An isoleucine sits in a loop of our target, offering a branched hydrocarbon side chain to anything that docks there. The target is a Costars domain-containing protein from Sar, possibly just one domain of it, and our binder is a 94-residue helical minibinder. Every structure and outcome here is a computed prediction, and none comes from an assay.

Here is the target: MQDKINDEIEELKKDIQRLGKKNTLGKFSVPFGQLFDDEKAQQYYEALVGTLKAAKKQGVVDFQGQILLKGQHDKIEIILNQE

And here is the starting binder: MMTAREKVRRLIELSEEILRLAREIERRPDPRKRREYREKMDEFEEIMEELEDLAERSPGGPEGLREFMRWFRRNQGYITLEEVLERLRRFLLQ

Computed backbone of the complex, before any changes:
Amino acid sequence: MQDKINDEIEELKKDIQRLGKKNTLGKFSVPFGQLFDDEKAQQYYEALVGTLKAAKKQGVVDFQGQILLKGQHDKIEIILNQE
Amino acid sequence: MMTAREKVRRLIELSEEILRLAREIERRPDPRKRREYREKMDEFEEIMEELEDLAERSPGGPEGLREFMRWFRRNQGYITLEEVLERLRRFLLQ
């Protein structure tokens, strides 16, 4: 279980870099809806939002708020803090 | 402080206001409405977190609260605020 989540967090770094663009602070950033809708991400992550929350707790990513709902949060930026 | 049912009622009020604001902002962008939207969304999140804590420590709490919280956690990303509102309304009718 823990090894699976850590593997997903490492892959999340790659996916954010693949899908995202550098923001004004030089960090890769991708809208949540774009990450969630990505075909590879849909097949790879068992529960993407759970992985994102774990990654946020570890400081690997950042995003505003604690809840990610379809539609409402599609434009929330997922920022990669640790490559 | 607030009971679980009082928290659910507040979540319903917040959800309705948030959905109204979202539609208004989509039709016509407005910085003051975006700020109000964010403030209400922050309150929604705070109350949801409080409700989750209540569900975990209160085995004899309101019927269906744990089930609602499990559904909410497991389905984030897939569910809309409209769906959450519908589930909250059903919870209060029990």

That isoleucine is the target's I67, in a loop stretch running from G65 to H73. Nearby target helices supply F32, F36, V49 and K53. The binder meets I67 with F44, E45 and M48 from helix 2 and F72 from helix 3. Its loop, residues 76 to 80, hydrogen-bonds to the target backbone at L68 and K70, while its Y37 and L81 reach the target's Q72. A script chooses the mutations, which are always in the binder, and each design is built on and compared with the best so far, the incumbent.

I18→T + M41→V, applied to the starting binder, yields a far looser predicted binder. Position 18, in helix 1, only grazes the target's Q72 with either residue. In helix 2, M41 brushes the target's H73, and valine brushes Q72 and H73, while the binder's E45 loses its packing on target G65. Both new residues are β-branched and less comfortable in helices, which may contribute, but we cannot separate their effects. The start remains the incumbent.

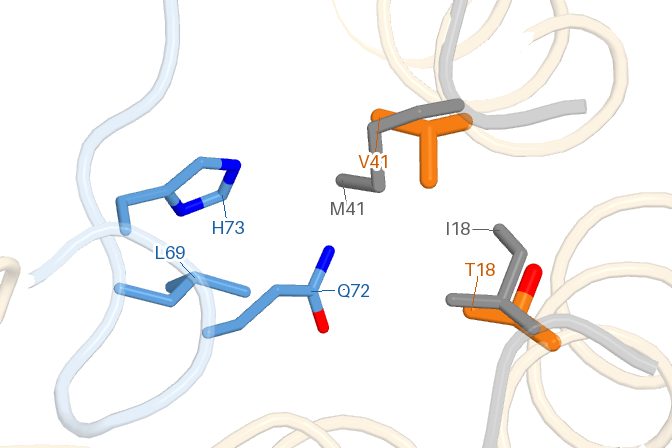
M41→V and I18→T near target L69, Q72 and H73, with old side chains in gray, new ones in orange and target residues in blue. Dashes in these pictures mark polar contacts in a single prediction; the description keeps to bonds found in a majority of the models.

For Y78→D against the incumbent, the predicted verdict is a tie. This loop position packs against the target's F36 as either tyrosine or aspartate, so an aromatic ring seems dispensable here. Tyrosine stays.

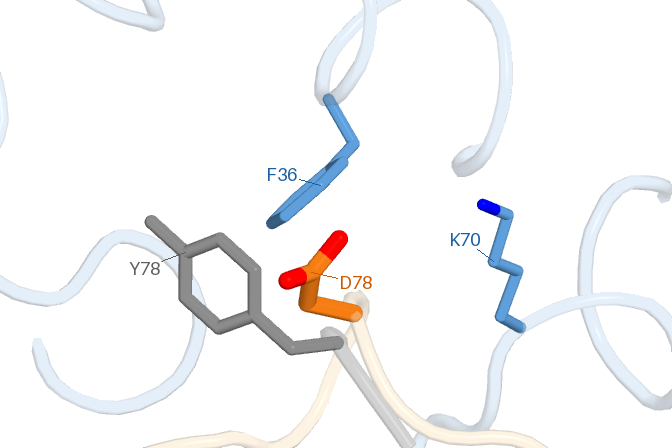
Y78→D with target F36 and K70.

Next under evaluation is K33→L + Q76→Y, and predicted binding is far looser. K33, in helix 2, has no steady hold on the target. Q76, however, packs against target V49 and I67 and hydrogen-bonds to the backbone of L68. The mutant cannot be placed on the target with confidence, so its contacts are unknown. A bulky ring displacing that glutamine is the likelier cause, though the pair is tested together. Neither is kept.

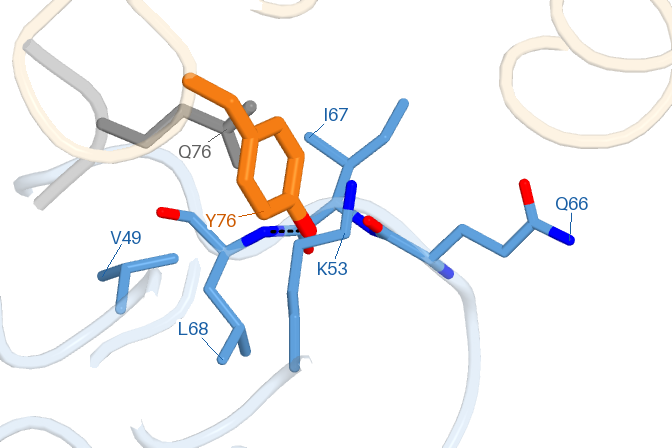
Q76→Y among target V49, K53, Q66, I67 and L68.

With A22→S, the predicted grip tightens. Alanine, in helix 1, only skims the target's Q72, whereas serine hydrogen-bonds to it, and the binder's M41 now settles against target H73. A small hydroxyl is a natural partner for a glutamine amide, which plausibly explains the gain. This becomes the incumbent.

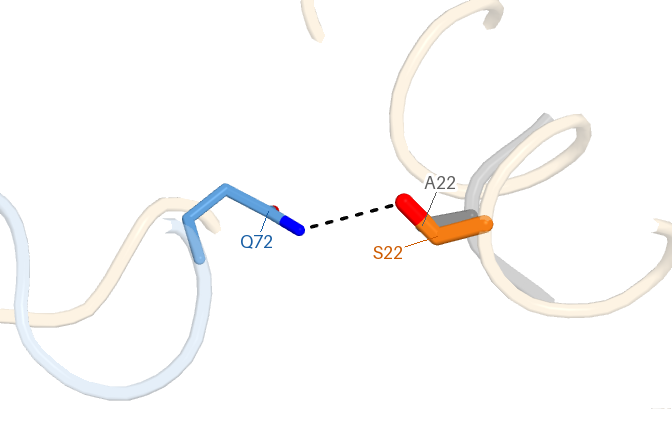
A22→S beside target Q72.

Swapping in L19→V + F44→M is expected to leave the binder weaker. Position 19, in helix 1, loses its faint touch on target Q72. F44 packs against target I67, but methionine merely grazes I67 and L69. The binder's E49 gains a hydrogen bond to target Q66, and its F72 gains packing on target L69, yet these do not rescue the design. A broad ring may cover I67 better than a flexible chain. We keep the incumbent.

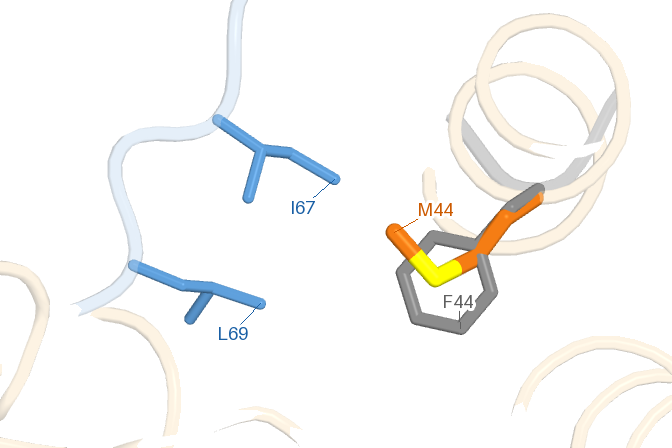
F44→M with target I67 and L69.

M41→F + Y78→A yields a tighter predicted binder. Where methionine packs on the target's H73 alone, phenylalanine packs on both Q72 and H73, its flat face well suited to an amide and an imidazole. Alanine at 78 still contacts target F36. The wider contact points toward F41, but neither mutation is tested alone. Both join S22 in the new incumbent.

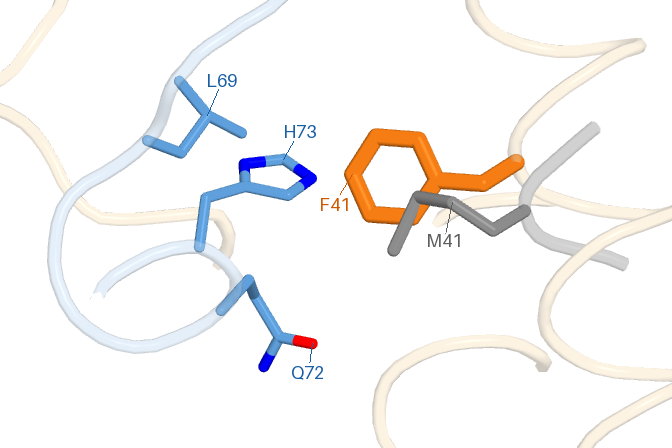
M41→F against target L69, Q72 and H73.

For S22→V + T80→V, the computed result is far worse. In this incumbent S22 only grazes target Q72, so its earlier hydrogen bond is not a dependable feature, and valine grazes it too. Loop position 80 packs on target K70 before and after, and the binder's F72 gains packing on target L69. The contacts do not explain the drop. Each mutation removes a hydroxyl, which may matter beside these polar partners. Both are discarded.

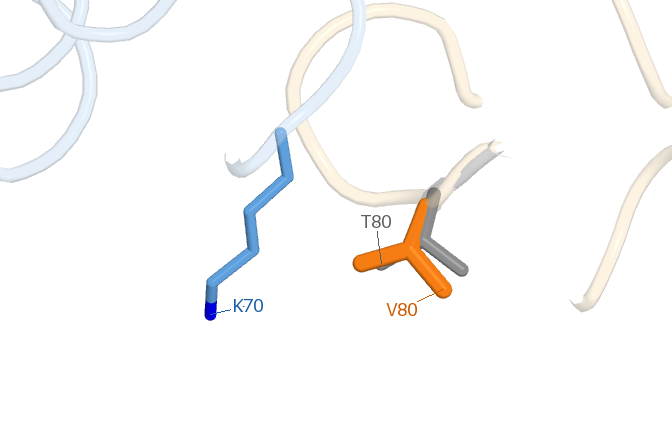
T80→V next to target K70.

Now we evaluate R38→S + G77→L, and the result is a far looser predicted binder. R38, in helix 2, just brushes target Q64, while G77 makes a backbone-to-backbone hydrogen bond with target L68. No reliable docking emerges for the mutant. Glycine allows close approach and unusual backbone angles, so leucine could crowd or distort this pairing, though the change at 38 may contribute. The incumbent stands.

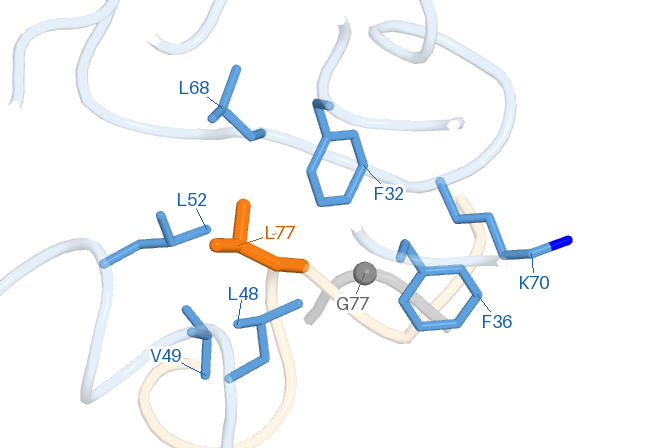
G77→L amid target F32, F36, V49, L68 and K70.

The modelled grip of I18→L + E45→L loosens sharply. I18 has only a glancing contact with target Q72. E45 lies along target G65, Q66 and I67 and hydrogen-bonds to the backbone of the latter two. The mutant's position on the target is uncertain. Leucine's side chain cannot hydrogen-bond, which makes position 45 the main suspect without proving it. We carry neither forward.

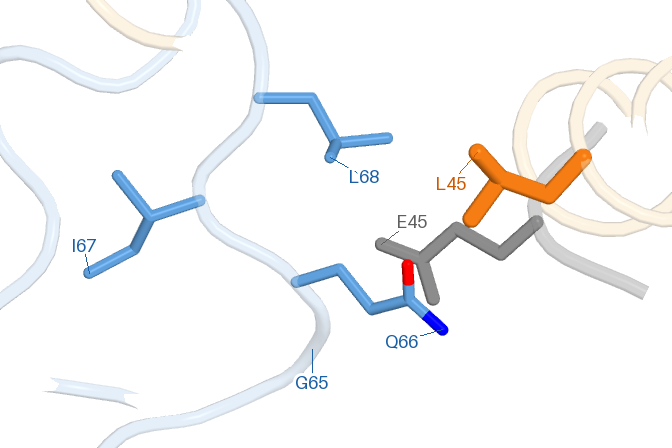
E45→L along target G65, Q66, I67 and L68.

Swapping in F72→L + L81→F is predicted to leave the binder much weaker. The binder's F72 packs on target I67, and L81, in helix 4, packs on target L69 and Q72. After the exchange, there is no trustworthy model of the complex. Both positions stay hydrophobic, so shape presumably matters: one mutation could leave a gap, the other a clash. The incumbent is unchanged.

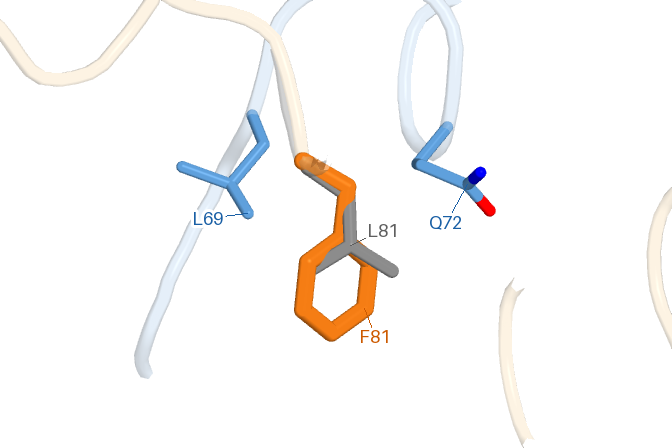
L81→F with target L69 and Q72.

R27→A + Q76→E, applied to the incumbent, yields a tighter predicted binder. Position 27, in helix 1, has no steady target contact either way. Glutamate at 76 keeps glutamine's packing on target V49 and I67 and its hydrogen bond to the L68 backbone, and adds a salt bridge to target K53. The binder's F72 also picks up target L69. Nearly the same shape with a complementary charge is an attractive explanation, although Q76→E is not isolated. Both mutations enter the new incumbent.

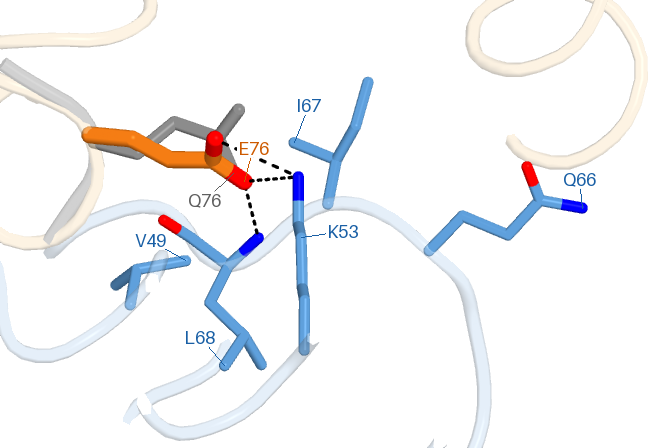
Q76→E with target V49, K53, Q66, I67 and L68.

For A78→I, the predicted verdict is worse. Both residues pack on target F36, so the contacts offer no explanation. Size alone is unlikely, since tyrosine and aspartate performed alike here. Perhaps branching next to the backbone suits this loop poorly. Alanine stays.

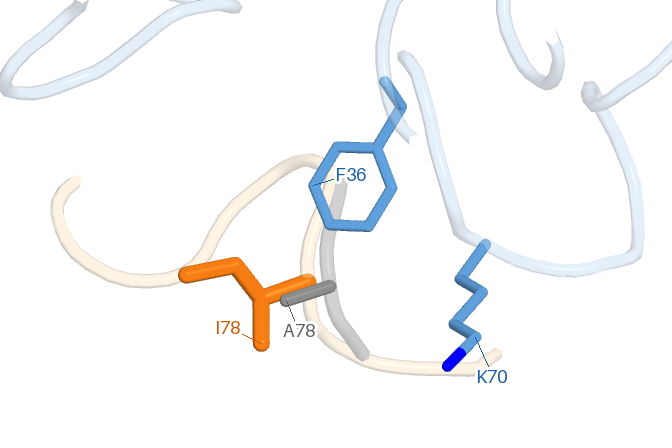
A78→I beside target F36 and K70.

We evaluate E49→P + I79→T, and predicted binding is looser than the incumbent's. The binder's E49 lightly touches target Q66, and proline loses that contact. Loop position 79 keeps its backbone hydrogen bond with target K70. Proline may disturb helix 2 just beyond E45 and M48, or threonine may be too small and polar at 79. Neither is adopted.

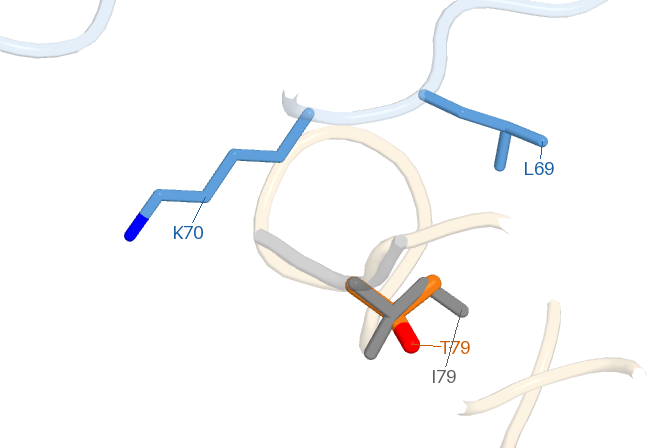
I79→T with target L69 and K70.

With E50→Q + N75→Y, the predicted grip neither tightens nor loosens. These positions, in helices 2 and 3, make no steady target contact before or after, which fits the tie. The incumbent stays.

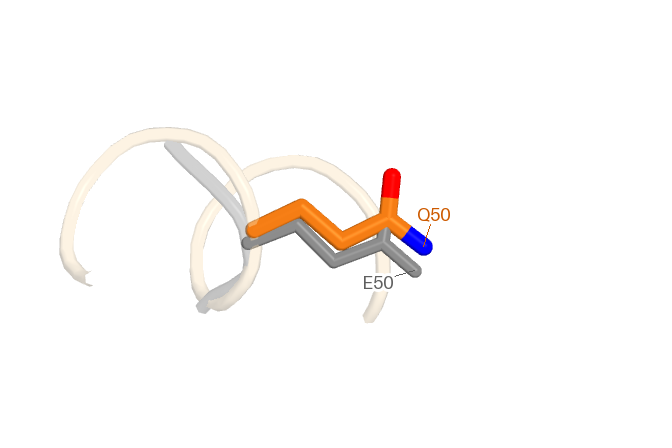
E50→Q, with no target residue close enough to draw.

Swapping in L92→A is expected to leave an about equally good binder. Neither residue at this helix 4 position engages the target, so trimming it costs no contact. We retain leucine.

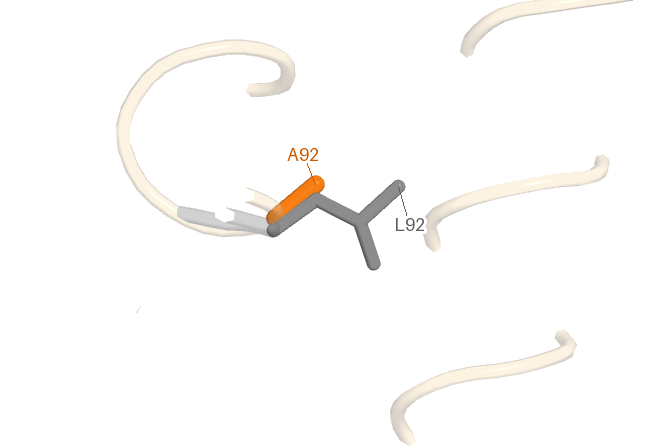
L92→A, with no target residue nearby.

K40→R yields a binder predicted to match the incumbent. The positive charge is conserved, and although this helix 2 position neighbours the binder's F41, neither side chain holds on to the target. Lysine stays.

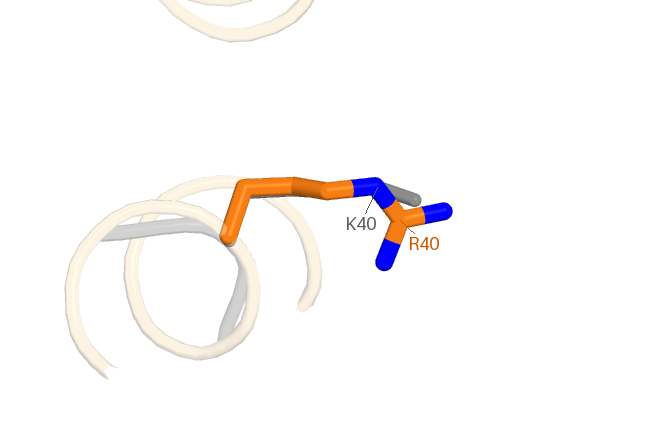
K40→R, with the target too distant to draw.

For D42→A + R90→A, the computed comparison comes out about even. Charges disappear from helices 2 and 4, but neither position has a lasting target contact in either form. We leave both as they were.

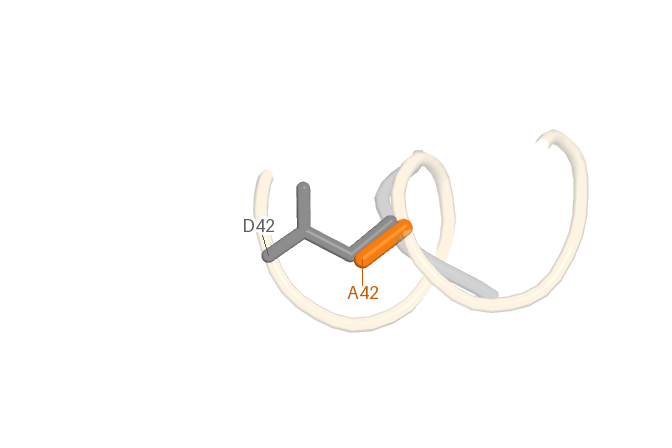
D42→A, with no target residue in view.

Up for evaluation is P29→A + L65→A, predicted to bind about as tightly as the incumbent. The binder's P29, in a loop, and L65, in helix 3, lie outside the interface, as do the alanines. Neither mutation is retained.

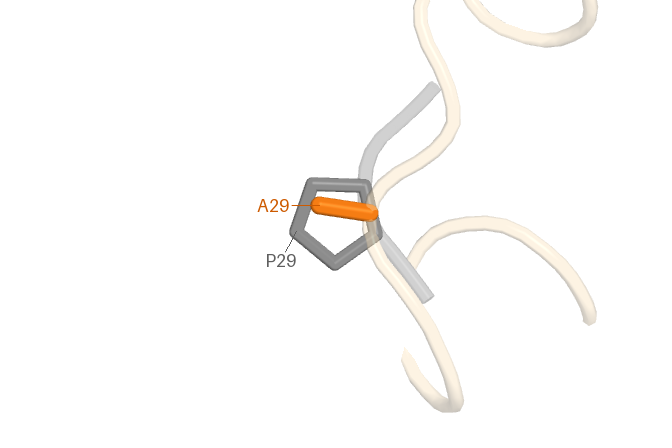
P29→A, with no target residue within drawing range.

The modelled grip of I79→L is essentially unchanged. Both residues make the backbone hydrogen bond with target K70, and leucine preserves isoleucine's size and hydrophobicity. Since the threonine design also keeps that bond yet fares worse, the bond alone does not settle the outcome. Isoleucine stays.

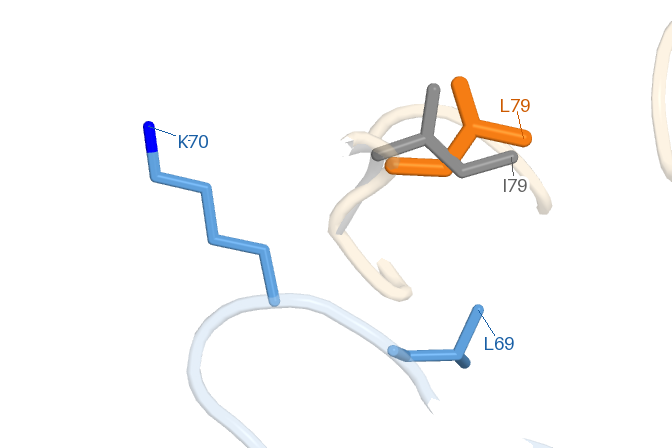
I79→L beside target L69 and K70.

The best design overall therefore carries A22→S + R27→A + M41→F + Q76→E + Y78→A. It is predicted to bind far better than the start, with a confidently modelled interface.

Here is its sequence: MMTAREKVRRLIELSEEILRLSREIEARPDPRKRREYREKFDEFEEIMEELEDLAERSPGGPEGLREFMRWFRRNEGAITLEEVLERLRRFLLQ

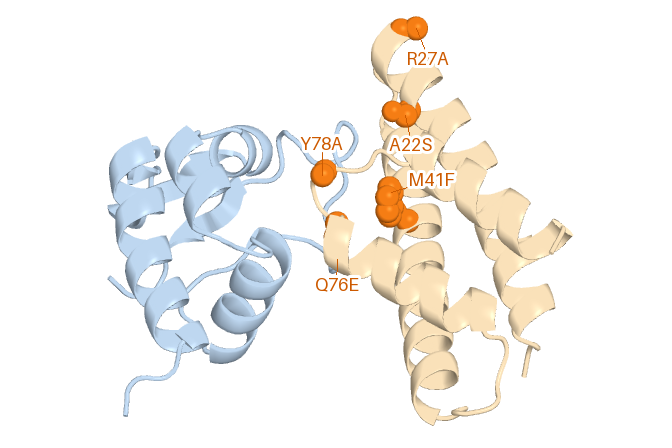
The final complex, with the target in pale blue, the binder in pale orange and the side chains that differ from the start as orange spheres.

So what does this target want? The predictions favor a fitted hydrophobic cover for its I67 and L69, supplied by the binder's F44, M48, F72 and L81. They favor glutamate at binder position 45 to hydrogen-bond with the backbone of target Q66 and I67, and glutamate at 76 to reach both the L68 backbone and K53. Around the target's Q72 and H73, the favored binder has phenylalanine at 41, a hydrogen-bonding tyrosine at 37 and a small hydroxyl at 22.

In the binder's loop, the predictions favor backbone pairing with target L68 and K70, using glycine at 77 and isoleucine or leucine at 79, with threonine at 80 against K70. Alanine at 78 is enough to contact target F36, and isoleucine there is disfavored.

The other warnings come from paired mutations, so they are less certain. The predictions argue against bulk at binder positions 76 and 77, a hydrocarbon side chain at 45, methionine at 44, proline at 49, valines at 22, 41 and 80, and exchanging the shapes at 72 and 81. Designs that change only positions away from the target leave predicted binding about where it was.